How single changes in a nanobody shift its predicted binding to a bacterial rhodanese

The target here is a bacterial rhodanese, a member of a family best known for moving sulfur atoms between molecules; the chain shown may be one domain of a longer protein. The binder is a nanobody of 112 residues. Every structure and every verdict below was computed, not measured: each call on binding is a prediction resting on how a modelled interface was scored. Residues in both proteins are numbered sequentially along the chain shown, so the nanobody numbers won't match the usual antibody schemes.

Target sequence: MEILTSKQMVALAKQDIQEVDVNKANEMIKDSKTLIVDVREPGEFAEGHIAGAVNVPRGVLEFKLDPENSKELEHLQKKDLPMLVYCRSGSRSALAVQSIQKLGYSLAVSMIGGMEQWSKDGLPATCK

Starting nanobody: EVQLVESGGGLVQAGGSLRLSCVASGITSSNYNMAWYRQPPGNERDWVATIIVDLEFYADSVKGRFTVSRDNAKNTLYLQMNSLEPEDTATYYCWDARRRIWGQGTLVTVSS

The site on the target mixes surface types. Lys24, Glu27 and Met28 are on helices, Gln18, Val20 and Val109 on strands, and Asp31, Lys33, Thr34, Asp80, Leu81, Pro82, Ser106 and Leu107 in loops. So there are greasy patches with charges scattered between them. In the starting model, the nanobody's CDR2 did most of the work: Thr50, Ile52, Val53, Leu55 and Phe57 all made packing contacts, Asp54 formed a salt bridge with the target's Lys24, and the backbone of Glu56 hydrogen-bonded to the target's Gln18. Around that, Asn33 in CDR1 sat against Pro82, framework Trp47 against Ser106, and the CDR3 arginines 98 and 100 formed salt bridges with Asp31 and Asp80. That design was the first lead.

The first variant carried two changes, phenylalanine in place of Leu55 in CDR2 and tryptophan in place of Arg100 in CDR3. Consequence of the pair: weakened binding, by prediction, so the start remained the current lead. Leu55 had rested on the target's Val20, and Arg100 had paired with Asp80. Neither replacement could be placed reliably in the model. Tryptophan has no charge to offer Asp80, which may have hurt, but the two effects can't be separated here.

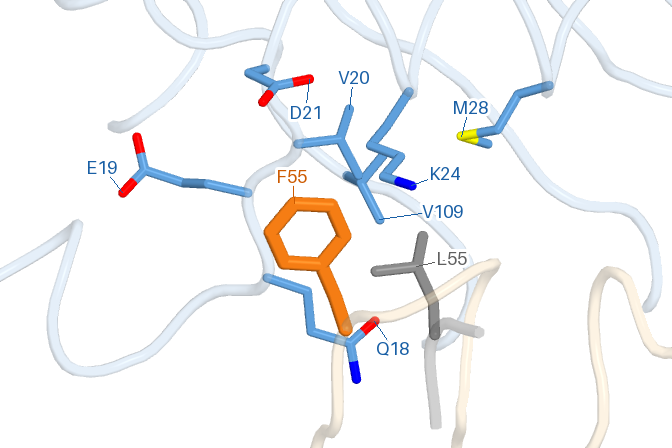
Phenylalanine in place of the nanobody's Leu55, with the old side chain in gray, the new one in orange and target residues including Val20, Lys24 and Met28 in blue. Only one of the repeated predictions is pictured each time, with dashes for its possible hydrogen bonds; the text follows the consensus of the predictions, so the two can differ.

Next came a single change at the same CDR2 position, aspartate in place of Leu55. All told, this variant was predicted to bind the target more weakly than the current lead, which stayed unchanged. Leucine had offered a greasy side chain to the target's Val20; aspartate's contacts were not resolved with any confidence. A likely reason is that a charged group is a poor partner for valine.

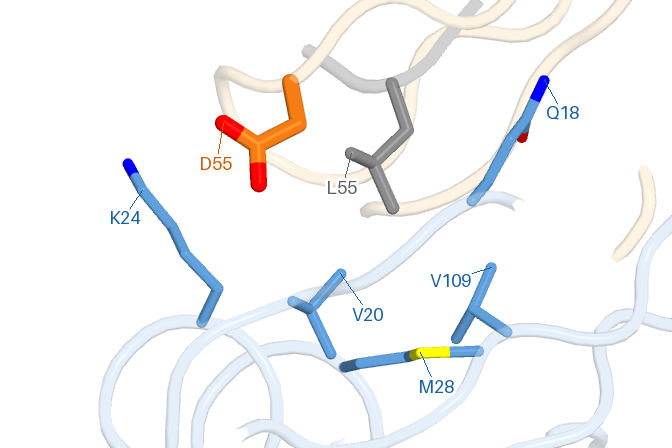
Aspartate in place of the nanobody's Leu55, drawn with the target's Gln18, Val20, Lys24, Met28 and Val109.

The third variant put valine in place of Leu55, a milder swap that kept the position hydrophobic. Logged outcome: a binder likely looser than the current lead, again only as a prediction, and the start was kept. The old contact with the target's Val20 had no dependable counterpart in the new model. Valine is shorter than leucine, so it may simply have reached less of the surface.

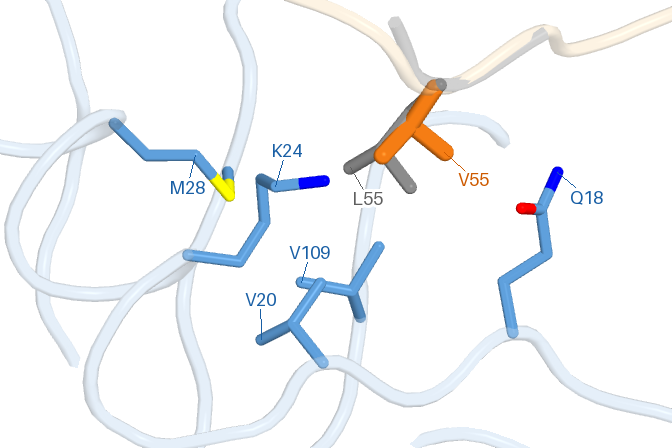
Valine in place of the nanobody's Leu55, laid onto the earlier design's pose beside the target's Val20, Lys24 and Met28.

Attention then moved to CDR1, with glutamine in place of Asn33. Consequence of that change: weakened binding, as modelled, and the lead did not move. Asn33 had sat against the target's Pro82, whereas the model gave no trustworthy placement for glutamine. The side chain is longer but still polar, so it probably brought little that a proline surface could use.

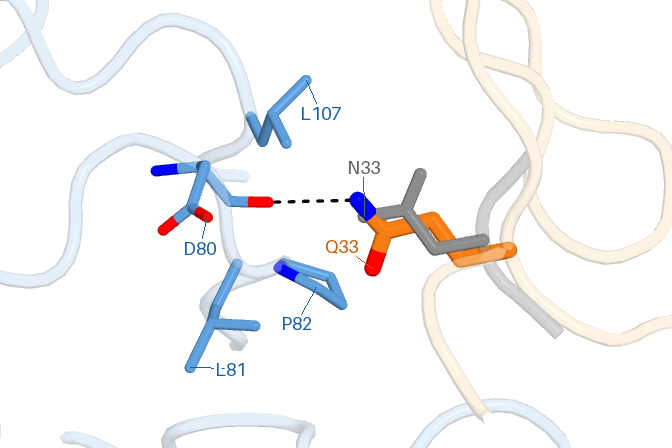
Glutamine in place of the nanobody's Asn33, near the target's Asp80, Leu81, Pro82 and Leu107.

Back in CDR2, the next variant had leucine in place of Val53. All told, it was predicted to bind the target more strongly than the current lead, and it became the new lead. Valine had touched only the target's Lys24; leucine touched Lys24 and also Met28. The extra length of a still-hydrophobic side chain plausibly accounts for the added contact.

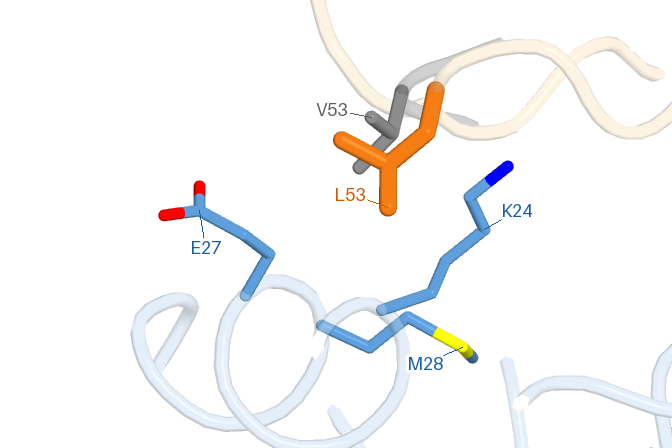
Leucine in place of the nanobody's Val53, facing the target's Lys24, Glu27 and Met28.

With Leu53 carried forward, position 55 came up again, this time with tryptophan in place of Leu55. Logged outcome: a binder likely much looser than the current lead, by prediction, so the change was dropped. In the lead, Leu55 lay against both Val20 and Lys24 of the target. Tryptophan's contacts could not be modelled with confidence. It is far bulkier than leucine, and the space there may not admit it.

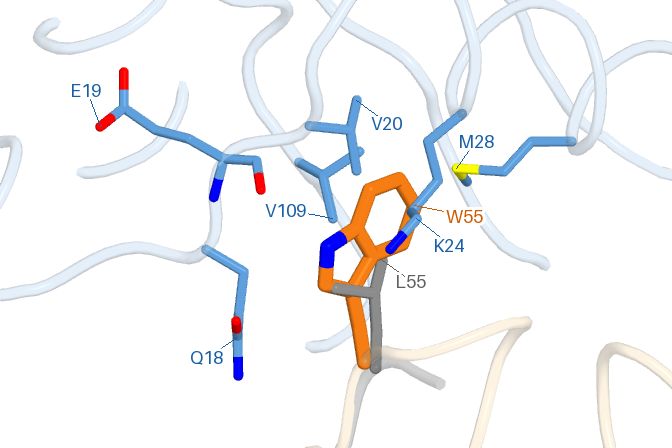
Tryptophan in place of the nanobody's Leu55, laid onto the earlier design's pose near the target's Val20, Lys24 and Met28.

Another variant combined two neighboring CDR2 changes, lysine in place of Leu55 and serine in place of Glu56. Consequence of the two together: strongly weakened binding, as predicted, and the lead held. Leu55 had covered Val20 and Lys24, while the backbone of Glu56 had hydrogen-bonded to the target's Gln18; neither new residue was placed reliably. Lysine would bring a positive charge close to the target's own Lys24, a probable source of repulsion, though the share owed to serine is unknown.

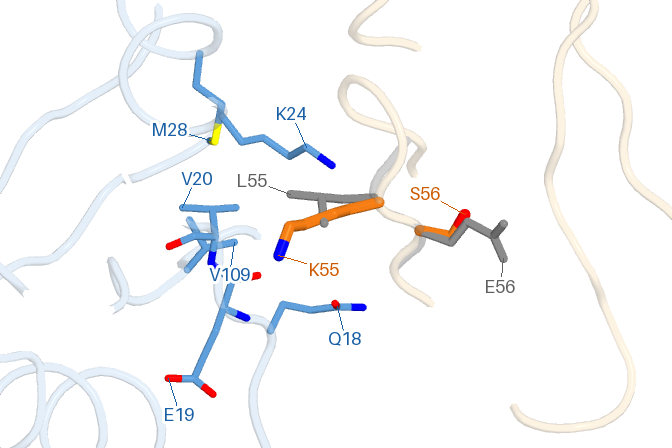
Lysine in place of Leu55 and serine in place of Glu56 on the nanobody, laid onto the earlier design's pose near the target's Gln18, Val20 and Lys24.

The next change was phenylalanine in place of Ile52, also in CDR2. All told, this variant was predicted to bind the target more strongly than the current lead, and it took over as lead. Isoleucine had contacted only Pro82; phenylalanine kept that and added Met28 and Asp31. A larger, flat aromatic side chain can cover more surface, which fits the wider set of contacts.

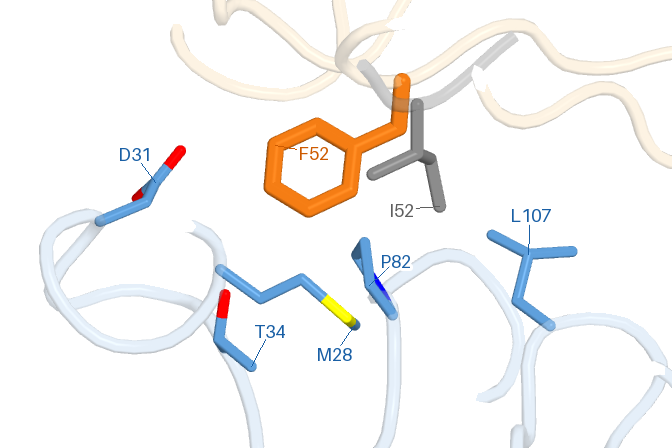
Phenylalanine in place of the nanobody's Ile52, with the target's Met28, Asp31, Thr34, Pro82 and Leu107.

In CDR3, a variant had leucine in place of Ala97. Logged outcome: a binder likely on par with the current lead, as far as the model can tell, so Ala97 was retained. Alanine had only grazed the target's Asp80, and leucine did little more, brushing Asp80 and Pro82. A hydrogen bond between the nanobody's Asn33 and the target's Asp31 also appeared. The residue seems to sit at the edge of the interface, where added bulk finds little to hold.

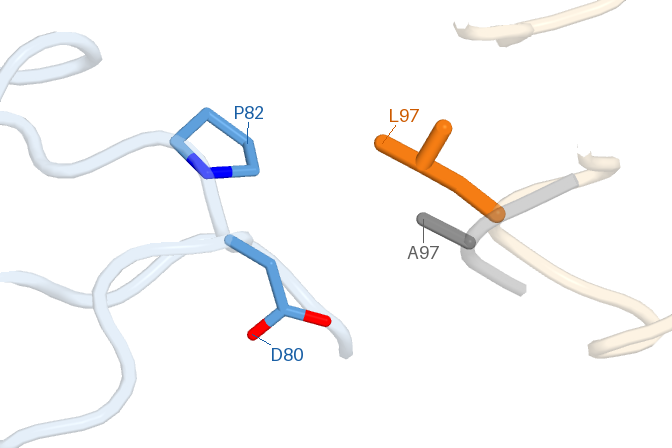
Leucine in place of the nanobody's Ala97, beside the target's Asp80 and Pro82.

Position 56 was then changed by itself, with proline in place of Glu56. Consequence of that change: weakened binding, by prediction, and the lead was kept. The backbone hydrogen bond to the target's Gln18 was present both before and after, so the listed contacts don't explain the drop. Proline restricts the backbone, which may have strained the CDR2 loop.

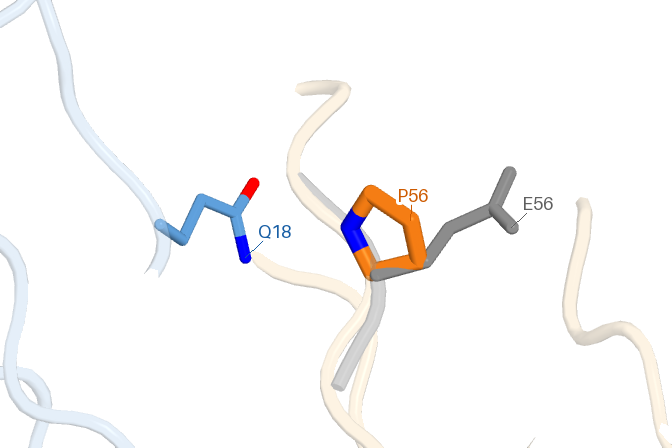
Proline in place of the nanobody's Glu56, shown with the target's Gln18.

The same position was also given glutamine in place of Glu56. All told, this variant was predicted to bind the target no differently from the current lead, which kept its glutamate. The hydrogen bond to Gln18 persisted. Since it comes from the nanobody's backbone, swapping a charged side chain for a neutral one of similar size would be expected to matter little.

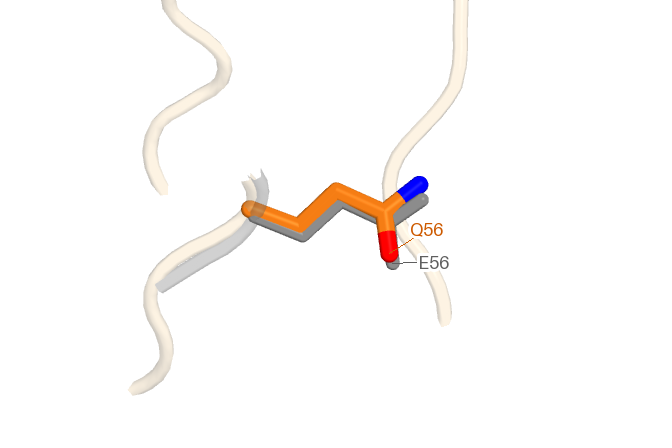
Glutamine in place of the nanobody's Glu56, with no target residue close enough to be drawn.

Two CDR2 changes followed in one variant, tyrosine in place of Leu53 and isoleucine in place of Phe57. Logged outcome: a binder likely far looser than the current lead, on the model's reckoning, and neither change was kept. Leu53 had lain against Glu27 and Met28, and Phe57 against Gln18, Leu107 and Val109. The model did not settle on contacts for either replacement. Losing the aromatic ring at 57 may have contributed, but this variant can't say which change did the damage.

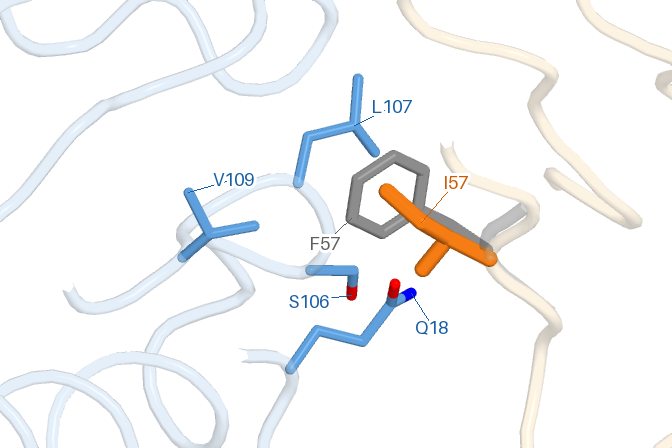
Isoleucine in place of the nanobody's Phe57, laid onto the earlier design's pose near the target's Gln18, Ser106, Leu107 and Val109.

The next variant paired two CDR1 changes, leucine in place of Tyr32 and phenylalanine in place of Asn33. Consequence of the pair: strengthened binding, as predicted, and both were carried forward in a new lead. Position 32 had no steady contact with the target before or after. At 33, asparagine's side-chain hydrogen bond to the backbone of Asp80 gave way to phenylalanine packing against Lys33, Leu81 and Pro82. Leu55 also regained contact with Lys24, while Leu53 lost Met28 and Asp54 came near the like-charged Glu27. Greasy coverage at 33 is the likelier source of the gain, though the pair was never split.

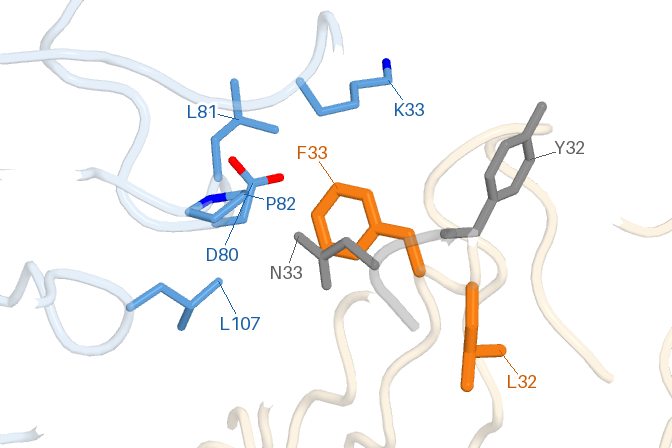
Leucine in place of Tyr32 and phenylalanine in place of Asn33 on the nanobody, near the target's Lys33, Asp80, Leu81, Pro82 and Leu107.

From that lead, phenylalanine was tried in place of Leu53. All told, the variant was predicted to bind the target more weakly, and Leu53 stayed. Leucine had contacted Glu27; phenylalanine kept that and added Asp31. The contact list therefore doesn't account for the loss, though an aromatic ring may be too bulky here.

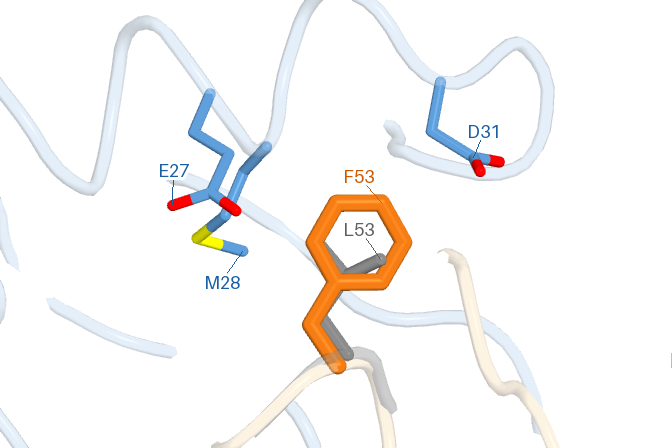
Phenylalanine in place of the nanobody's Leu53, near the target's Glu27, Met28 and Asp31.

Position 52 was revisited with valine in place of Phe52. Logged outcome: a binder likely far looser than the current lead, by prediction, so Phe52 was kept. Phenylalanine had covered Met28, Asp31 and Pro82; valine held on to Pro82 alone. Nearby, Leu53 picked up Met28, but Leu55 lost Lys24 and Asp54 moved off Glu27. The small side chain probably leaves too much of the surface uncovered.

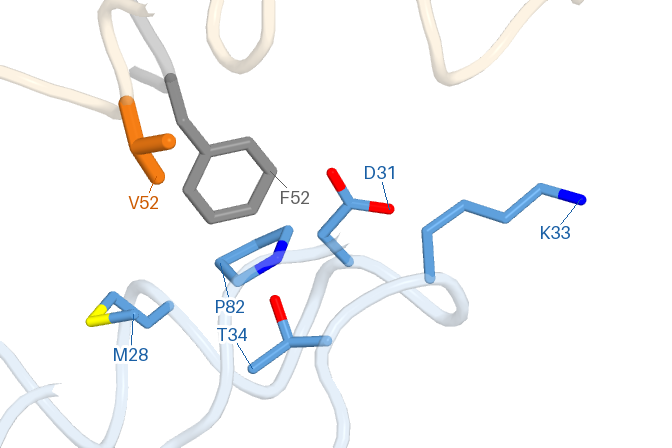
Valine in place of the nanobody's Phe52, with the target's Met28, Asp31, Lys33, Thr34 and Pro82.

Another variant had tyrosine in place of Phe57, a change of one hydroxyl group. Consequence: strongly weakened binding, as modelled, and the lead was unchanged. Both side chains touched Leu107 and Val109, so the contacts at 57 itself don't explain it. Elsewhere the same shifts were seen as with valine at 52. The added polar group may be unwelcome against such a hydrophobic patch.

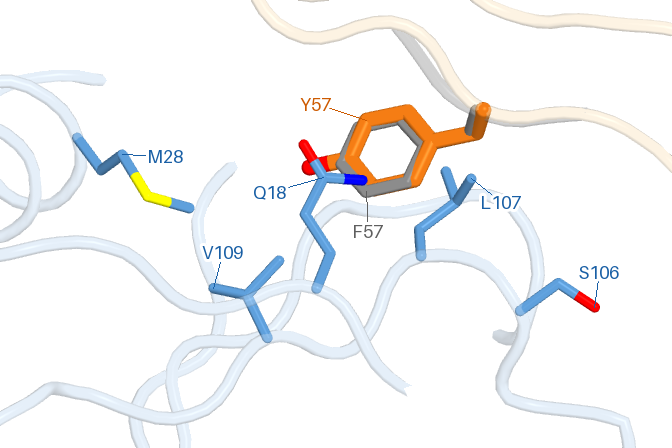
Tyrosine in place of the nanobody's Phe57, near the target's Gln18, Met28, Ser106, Leu107 and Val109.

The last variant placed tryptophan in place of Phe33 in CDR1. All told, it was predicted to bind the target more weakly than the current lead, so Phe33 remained. Both rings packed against Lys33, Leu81 and Pro82, and again Leu53 gained Met28 while Leu55 lost Lys24. Tryptophan's extra size may have been awkward, but the contacts at 33 don't show why.

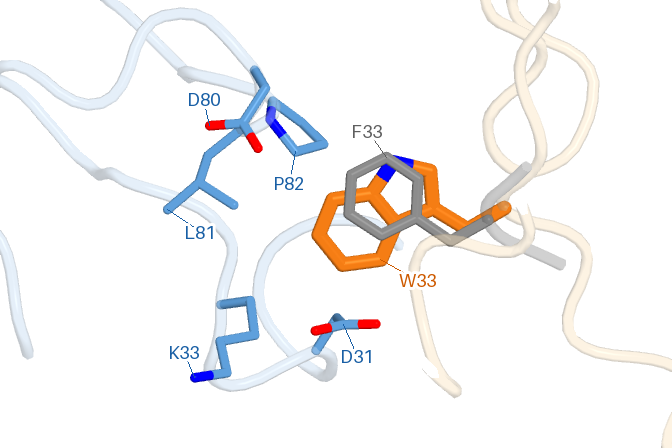
Tryptophan in place of the nanobody's Phe33, near the target's Asp31, Lys33, Asp80, Leu81 and Pro82.

The best design overall was therefore the lead set by the CDR1 pair. It differs from the start by leucine in place of Tyr32, phenylalanine in place of Asn33, phenylalanine in place of Ile52 and leucine in place of Val53. It was predicted to bind far more strongly than the start, with a confidently modelled interface, though whether it really binds is unknown.

Final nanobody: EVQLVESGGGLVQAGGSLRLSCVASGITSSNLFMAWYRQPPGNERDWVATIFLDLEFYADSVKGRFTVSRDNAKNTLYLQMNSLEPEDTATYYCWDARRRIWGQGTLVTVSS

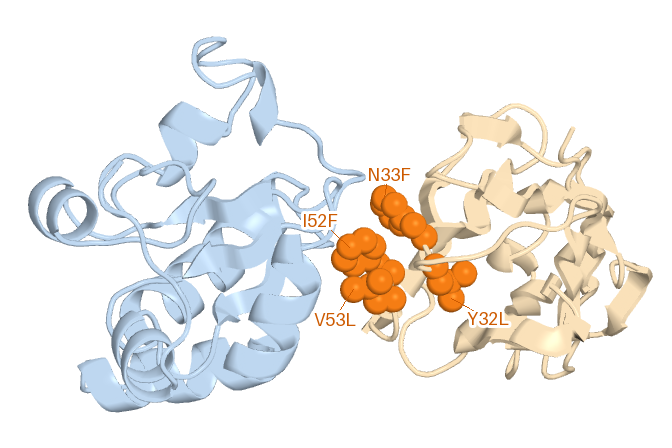
The whole final complex, with the target in pale blue, the nanobody in pale orange and the side chains that differ from the start as orange spheres.

So what does this target want from a binder? The predictions favor a mostly hydrophobic CDR2, with a specific size at each position. Leucine fits best at 55, over the target's Val20, Lys24 and Met28: valine, aspartate and tryptophan each did worse alone, and phenylalanine and lysine did worse in company with other changes. At 53, leucine was favored over valine and phenylalanine; tyrosine was only seen alongside a change at 57. At 52, phenylalanine was favored over both isoleucine and valine, spanning Met28, Asp31 and Pro82. At 57, keep phenylalanine against Leu107 and Val109, since even tyrosine was costly.

In CDR1, phenylalanine at 33 looks well suited to Lys33, Leu81 and Pro82, with tryptophan a step too far and glutamine no help to the original design. Its benefit was only seen together with leucine at 32, so some doubt remains. At 56 the backbone hydrogen bond to Gln18 matters more than the side chain's charge: glutamine was tolerated, proline was not. Position 97 appears neutral to leucine.

The charged partners deserve caution for another reason. Asp54 with Lys24 and Arg98 with Asp31 persist in the final model, but neither was ever changed, so keeping them is sensible, not proven. The broader lesson is to fill the greasy patches with side chains of the right size, avoid putting charge at 55, and not assume that a bigger ring or a longer contact list means tighter predicted binding.